A minibinder against a transcriptional regulator

The starting design is a helical minibinder of 63 residues that rests its first and third helices against its target, a transcriptional regulator.

Target sequence: MQISSRFTIAIHIFVCIKTFEEDHKITSEFLASSTNVNPVIIRKILLQLKSSGLIEVQRGSGGSSIAKPLDQISFLDIYKAVECIEKGKLFHFHENPNQECPVGKNIHNILDDKLEQVQKALEDELKKITLDQVINDLKKFIK

Starting design: SYQEAWRATLEIFMTVVDRFLDKNGYLDPDDKDKVIEEYLRIAGENANEEIISEIVDLWLDLQ

The predicted pose of the binder on its target:
């Protein structure tokens, strides 16, 4: 099971917006050049970020900007914005276990709380990391 | 709620765009009328014409 690259691409987008907003119009083509990702995929991610209230979009391809203070945008916010299938669920439970088997009958009873515990731990850790931390860490590498 | 309708419409719109990526040249994602037509074909009775129009306008602004 694999977490999609949409999450790291979304973070890359935010870092580009913040780094270059004073000197550039941040368009999907600009972001595609930095990420080396198809501009249509970039536009899909930008639409998800806008829909979640994390960016603003200027009319007429006027570019994108960050809609909230950086310390108010967590990794959890970004994860939920771009991982919409199953609403960001890490695990996908198999359907219709055999109710005539004692294991199949009870597999939900023995796994559901444990999987929820793991899901909550993931979300709690994602909530701790904010975009201002990422931007501050960038300073370590570009001085 | 409006937020739920928006998210549902957005999800179908993402499927429309994914078909473009999978079917080279099938759909021009900047042709508003054809994008809405394909959305209506997929959404059927679940279509929300006002919200899809808003999403497509936003999509065109994201170039």
């Amino acid at each position: 099971m694999q977490i999609s690259s949409r999450f790291t691409i979304a973070i890359h987008i935010f870092v580009c917006i913040k780094t270059f907003e004073e000197d550039h119009k941040i368009t999907s083509e600009f972001l595609a050049s930095s990420t080396n990702v198809n501009p249509v995929i970039i536009r899909k991610i930008l639409l998800q970020l806008k829909s979640s209230g994390l960016i603003e979009v200027q009319r007429g391809s006027g570019g994108s900007s960050i809609a909230k203070p950086l310390d108010q945008i967590s990794f959890l916010d970004i994860y939920k914005a771009v991982e919409c299938i199953e609403k960001g669920k890490l695990f996908h439970f198999h359907e219709n276990p055999n109710q005539e088997c004692p294991v199949g009958k009870n597999i939900h009873n023995i796994l559901d709380d444990k999987l929820e515990q793991v899901q909550k731990a993931l979300e709690d850790e994602l909530k701790k990391i904010t975009l201002d931390q990422v931007i501050n860490d960038l300073k370590k590498f570009i001085k | 709620s409006y937020q739920e309708a928006w998210r549902a419409t957005l999800e179908i719109f993402m499927t429309v765009v994914d078909r473009f990526l999978d079917k080279n040249g099938y759909l021009d994602p900047d042709d508003k009328d054809k994008v809405i037509e394909e959305y209506l074909r997929i959404a059927g009775e679940n279509a929300n014409e006002e919200i899809i129009s808003e999403i497509v306008d936003l999509w065109l602004d994201l170039q």

From the binder's first helix, L10, F13 and M14 gather around the target's L47, while D18 forms a salt bridge with the target's K44. From the third helix, L58, W59 and L62 cover a surface that includes the target's V40, R43, L46, L47 and V57, and D61 meets the target loop running from R59 to S61. Every structure and outcome here is computed, and none is measured. Each step makes changes to the working design, the best binder so far.

The first step scores D18Q together with L62G, and the predicted verdict is strongly detrimental. The variant has no reliable pose. Glutamine lacks the charge that pairs D18 with the target's K44, and glycine removes the side chain that lies against the target's L46, L47 and V57. Either loss could be responsible.

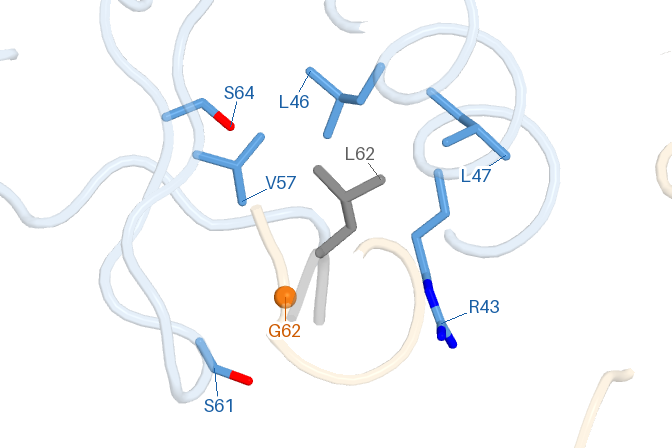
L62G laid onto the earlier pose near target R43, L46, L47 and V57, with the old side chain gray, the new one orange and target residues blue. Throughout, dashed lines are the polar contacts of just the one model drawn; the text follows the consensus of the predictions, so the two can differ.

Judged against the working design, L62D confers greatly diminished predicted binding. No dependable placement is found. Leucine sits near the end of the third helix, against the target's L46, L47 and V57, and a carboxylate there would probably have to shed water with little compensation from these nonpolar neighbors.

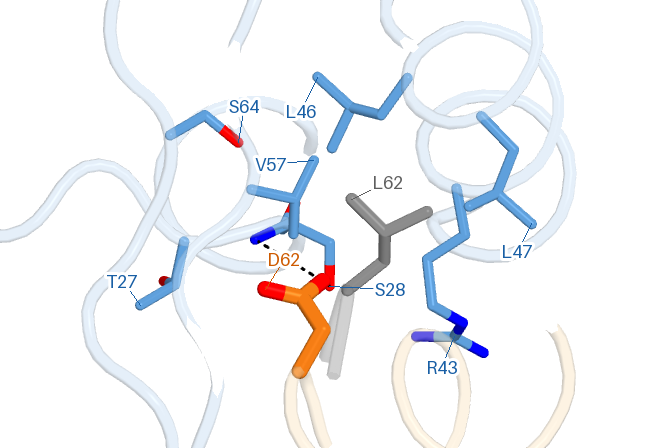
L62D with target S28, R43, L46, L47 and V57.

Once L62F is considered, binding is expected to decrease. Phenylalanine keeps the leucine's contacts, reaches the target's R43 and adds backbone hydrogen bonding with the target's S28. These contacts do not explain the decline, though the rigid ring may fit less comfortably in this design.

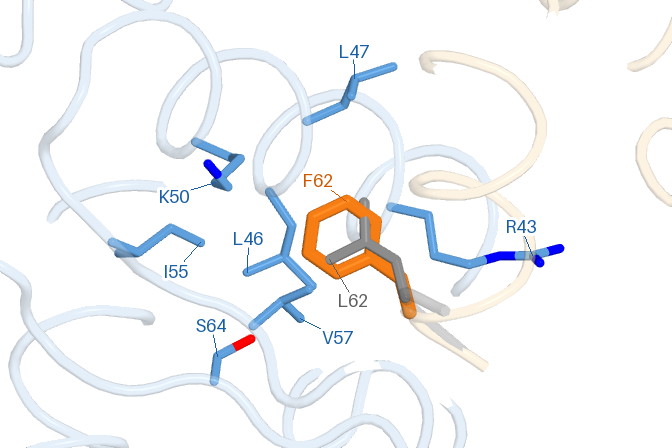
L62F with target R43, L46, L47, K50 and V57.

Checked in silico, L10N looks like a large downgrade. L10, on the first helix, rests against the target's L47, whereas the variant cannot be placed with confidence. A small polar amide is presumably a poor partner for that leucine, and asparagine also tends to weaken helices.

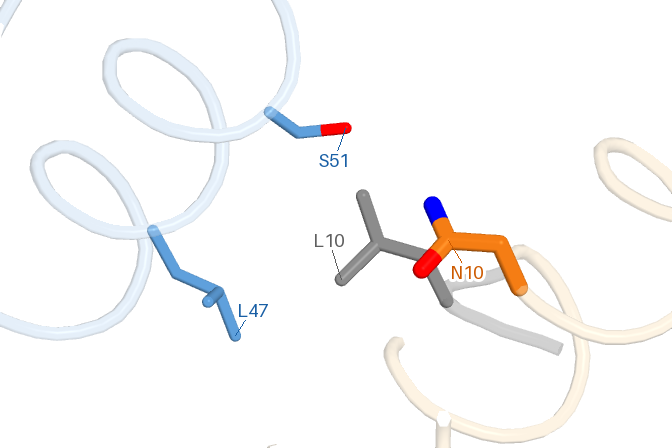
L10N laid onto the earlier pose, with target L47 and S51.

With W6R and D61Q, the binder is predicted to hold the target far less firmly. In the working design, W6 hydrogen bonds to the target's S51, and D61 lies along the target's R59 while bonding to the backbone of G60 and S61. The variant's pose is uncertain. Losing the indole or the acid could matter, and this step does not separate them.

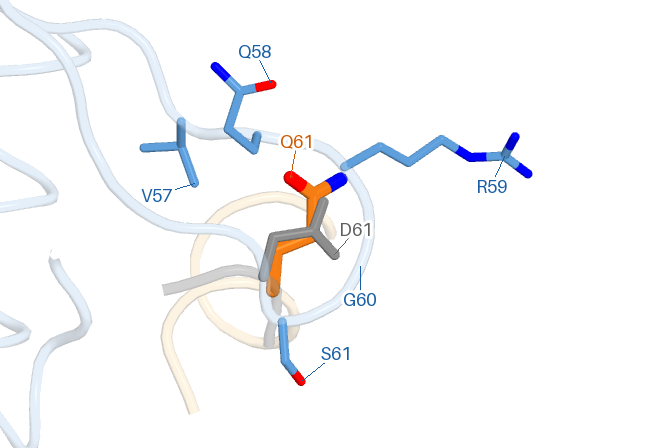
D61Q with target V57, Q58, R59, G60 and S61.

Scoring D30E with L62K returns a strongly detrimental prediction, with no trustworthy complex. Glutamate preserves the charge with which the binder's loop residue D30 pairs with the target's R43, whereas lysine brings a charge to the nonpolar patch under L62. The lysine is the likelier cause, given L62D, but it is not tested alone.

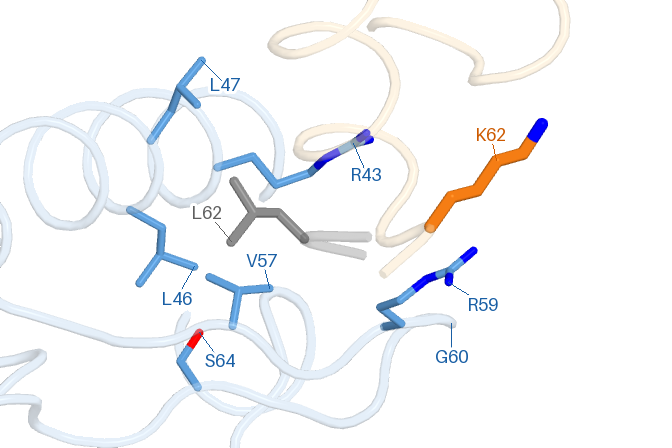
L62K laid onto the earlier pose, with target R43, L46, L47 and V57.

Set against the working design, L60K with L62A gives much weaker predicted binding. L60 only grazes the target's R43 and S61, while alanine at binder position 62 would leave much of the nonpolar patch uncovered. That lost coverage is a plausible explanation, although the changes come together and yield no clear pose to inspect.

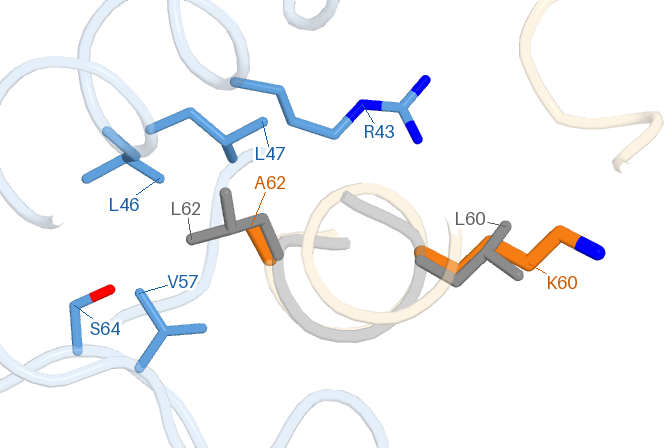
L62A and L60K with target R43, L46, L47 and V57.

Once N46D is made, binding is expected to increase, and the change enters the working design. Neither residue at this binder loop position keeps contact with the target. Elsewhere, the binder's W6 settles against target K50, and its D57 and L58 engage target R59, the former through a salt bridge. The binder's F13 eases away from target L47, and its Q63 from target R43. The benefit appears indirect, perhaps arising from loop shape or overall charge.

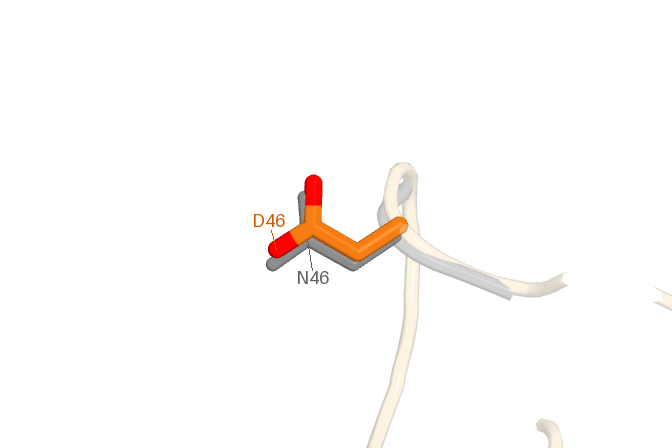
N46D, with the old binder laid onto the new pose and no target residue close enough to draw.

By computation, F13N looks like a severe downgrade. F13 now only brushes the target's L47, so its contacts hardly explain why the variant lacks a credible pose. The ring may instead support the binder's own helical packing, which asparagine would do poorly.

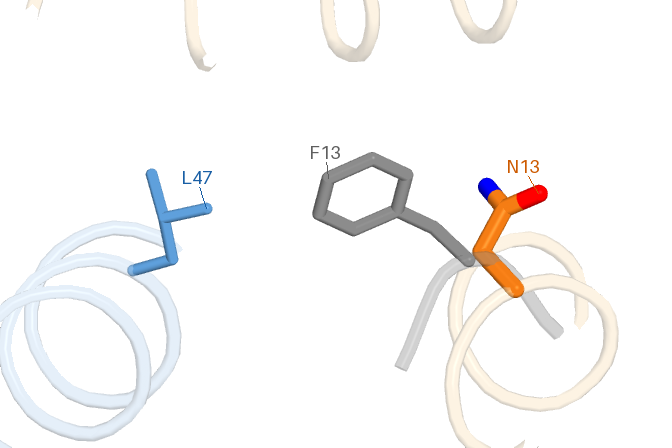
F13N laid onto the earlier pose, with target L47.

With D61L and L62E, the binder's modelled hold is far weaker, and its position is unresolved. D61 had formed a salt bridge with the target's R59 and a hydrogen bond to the backbone of G60, neither of which a leucine side chain can make. Glutamate meanwhile puts charge where L62 met the target's L46, L47 and V57. Both changes plausibly mismatch their surroundings.

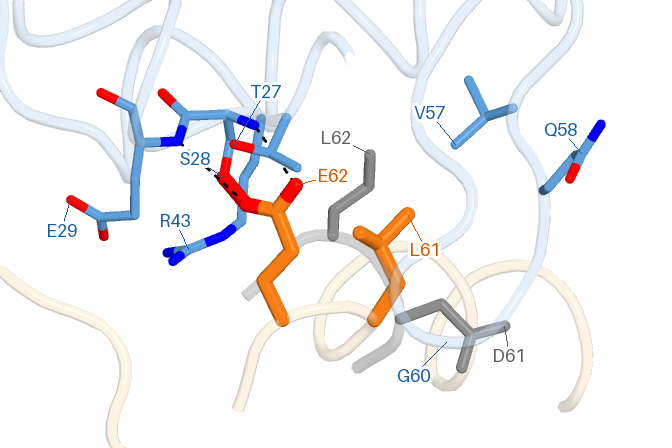
L62E and D61L with target S28, R43, V57, Q58 and G60.

The computed verdict on L58E is strongly detrimental. The leucine, on the third helix, lies against the target's K50, V57 and R59. Glutamate gains a salt bridge with K50 but leaves V57 and R59, and the binder's D57 and D61 lose their respective links to target R59 and G60. The new ion pair, even with some gains elsewhere, apparently cannot repay the loss of nonpolar contact and the loosening at the loop.

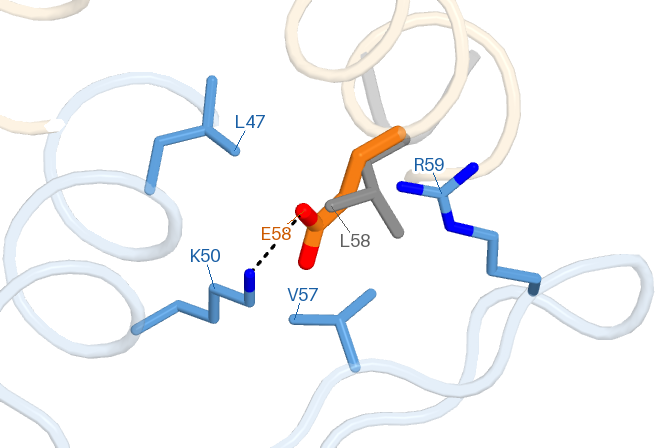
L58E with target L47, K50, V57 and R59.

Judged against the working design, R19L with D31E confers improved predicted binding, and both are carried forward. Neither position, in the first helix and a loop respectively, touches the target steadily before or after. The binder's L10 and M14 gain contact with target Q48, and the backbone of its N24 bonds to target R43. In exchange, M14 leaves target L47, and R43 loses its salt bridge with binder D30 and its bond to the backbone of binder W59. The effect seems indirect and cannot be assigned to either change.

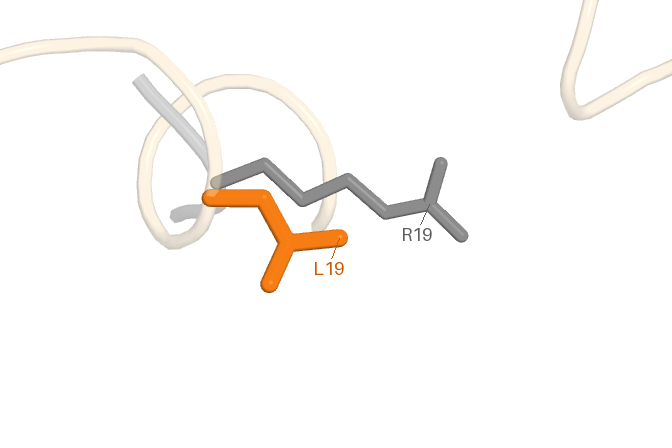
R19L, with no target residue close enough to draw.

Once D18Q and D57Q are introduced, binding is expected to fall sharply. No convincing pose emerges. D18 had paired with the target's K44, and D57 had lain beside the target's R59, so each change removes an acid next to a basic residue. Weaker electrostatic attraction is a reasonable inference, though D18Q again comes with a companion.

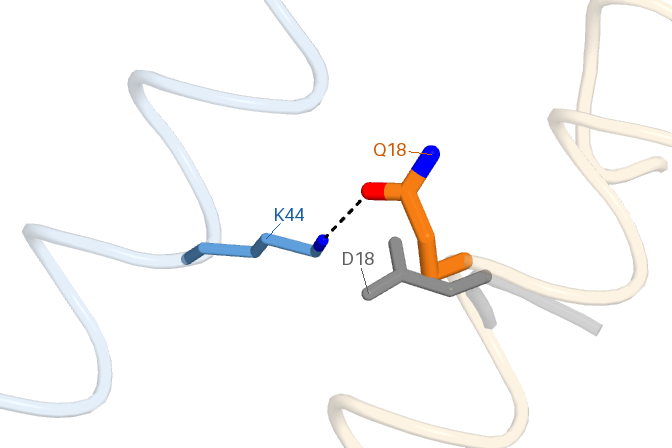
D18Q with target K44.

Checked in silico, V56I looks like an upgrade, and it joins the working design. This third-helix position has no lasting target contact in either form, and the loss of a hydrogen bond between binder Q63 and target R43 does not explain the gain. The slightly larger isoleucine may fill space within the binder and steady the helix.

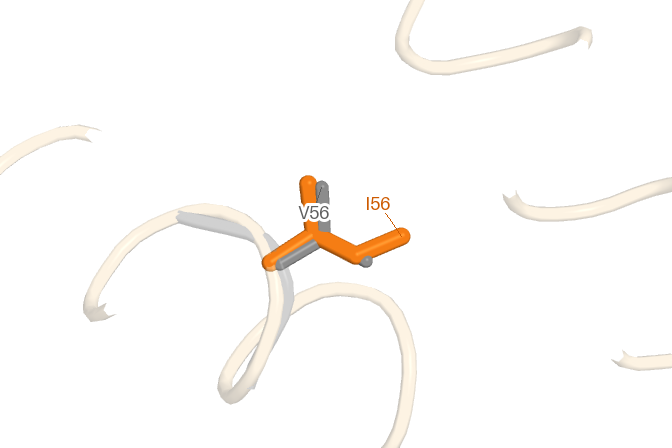
V56I, with no target residue close enough to draw.

With W59F, the binder is predicted to hold the target about as firmly, and tryptophan stays. W59 spans the target's V40, R43, K44 and L47, while phenylalanine keeps only R43 and L47. The smaller ring seems to supply the part of that contact that matters most.

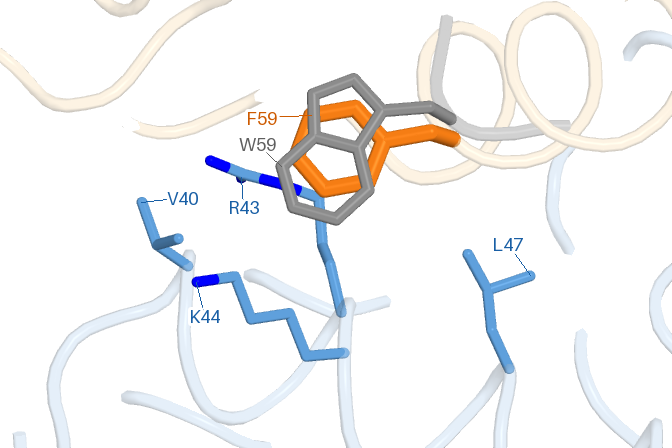
W59F with target V40, R43, K44 and L47.

Scored on the present working design, L62F is predicted to be inconsequential, so leucine remains. Both residues touch the target's R43, L46, L47, V57 and G62 and bond through their backbone to its S28. Binder F13 regains target L47, while binder R7 and Q63 lose links to target A81 and R43. Since the same change fared worse earlier, tolerance for the ring appears to depend on the rest of the design.

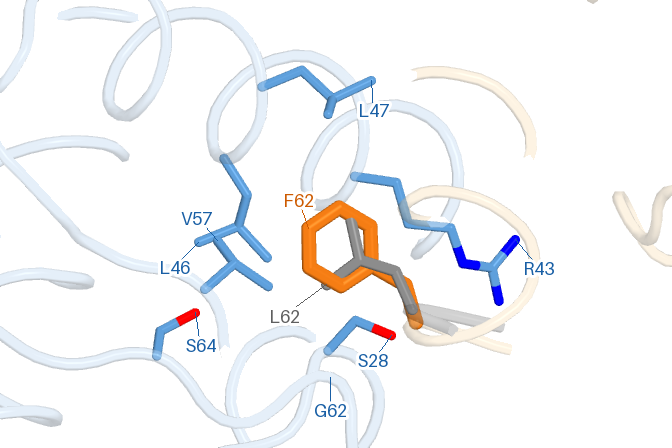
L62F with target S28, R43, L46, L47, V57 and G62.

Compared with the working design, G25A with D61P confers far poorer predicted binding and no assured pose. The backbone of G25, in a binder loop, had bonded to the target's R43, possibly in a shape that alanine disfavors. Proline removes the acid that engages the target's R59 and G60, and may distort the third helix. Their separate effects are unknown.

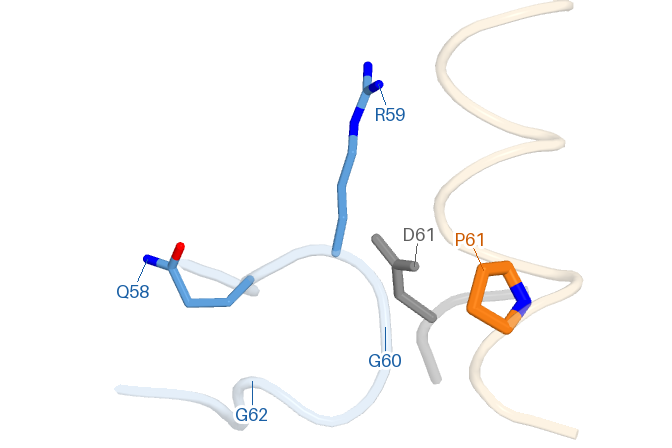
D61P with target Q58, R59, G60 and G62.

Once E11W is considered, binding is expected to decrease greatly. E11, on the first helix, only skims the target's C84, and tryptophan finds no stable contact. The binder shifts, losing the hydrogen bonds from its R7 to target A81 and from its G25 to target R43, along with the contact of its Q63 with R43. The added bulk or the lost charge may unsettle the whole arrangement.

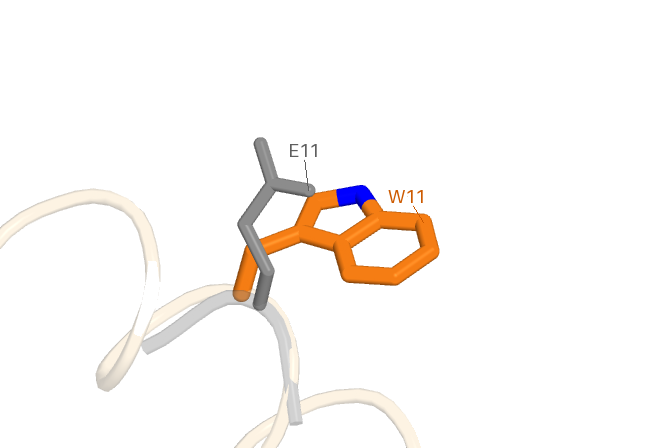
E11W, with the old binder laid onto the new pose and no target residue close enough to draw.

In silico, K23T looks like a wash, and it is not kept. The lysine, in a binder loop, lightly touches the target's N38 and V40. Threonine makes a backbone hydrogen bond to that N38, which may be worth little more than the bond to water it replaces.

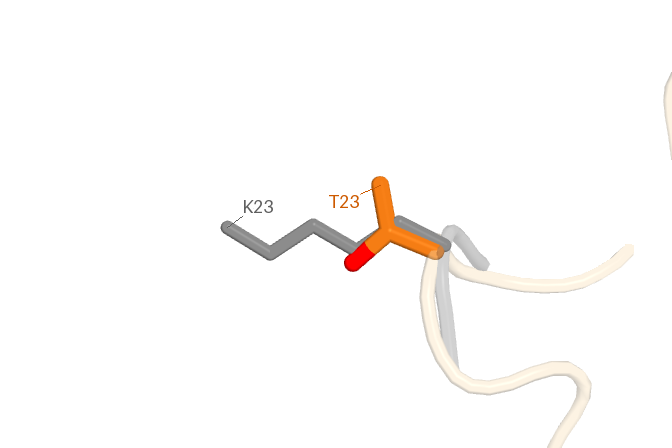
K23T, with no target residue close enough to draw.

The best design overall carries R19L, D31E, N46D and V56I. It is predicted to bind far better than the start, and its interface is modelled with confidence.

Final design: SYQEAWRATLEIFMTVVDLFLDKNGYLDPDEKDKVIEEYLRIAGEDANEEIISEIIDLWLDLQ

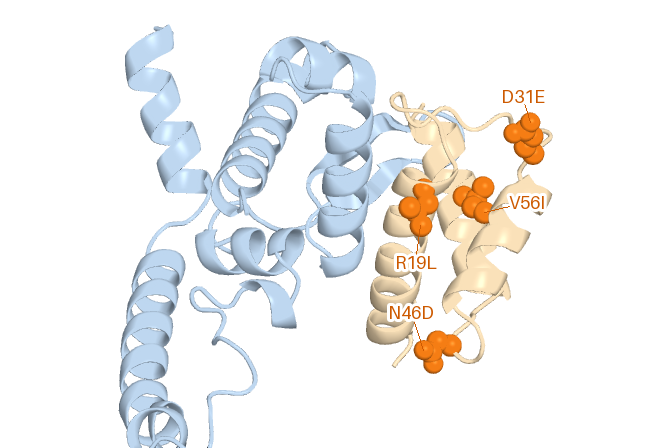
The whole final complex, with the target pale blue, the binder pale orange and side chains that differ from the start as orange spheres.

The predictions favor a binder that covers the target's nonpolar surface around L46, L47 and V57 with leucines at positions 10, 58 and 62. Binder position 59 accepts tryptophan or phenylalanine, whereas phenylalanine at 62 is at best neutral. Around this center, the favored design sets D18 against the target's K44, places D57 and D61 against its R59, and offers loop backbone to its R43, although the evidence for these comes from paired changes.

The predicted gains all come from positions without steady target contact, so the supporting parts of the binder deserve attention while the contact face is preserved. The predictions argue against acids at binder positions 58 and 62, asparagine at 10 or 13, tryptophan at 11 and, less certainly, a small or basic residue at 62.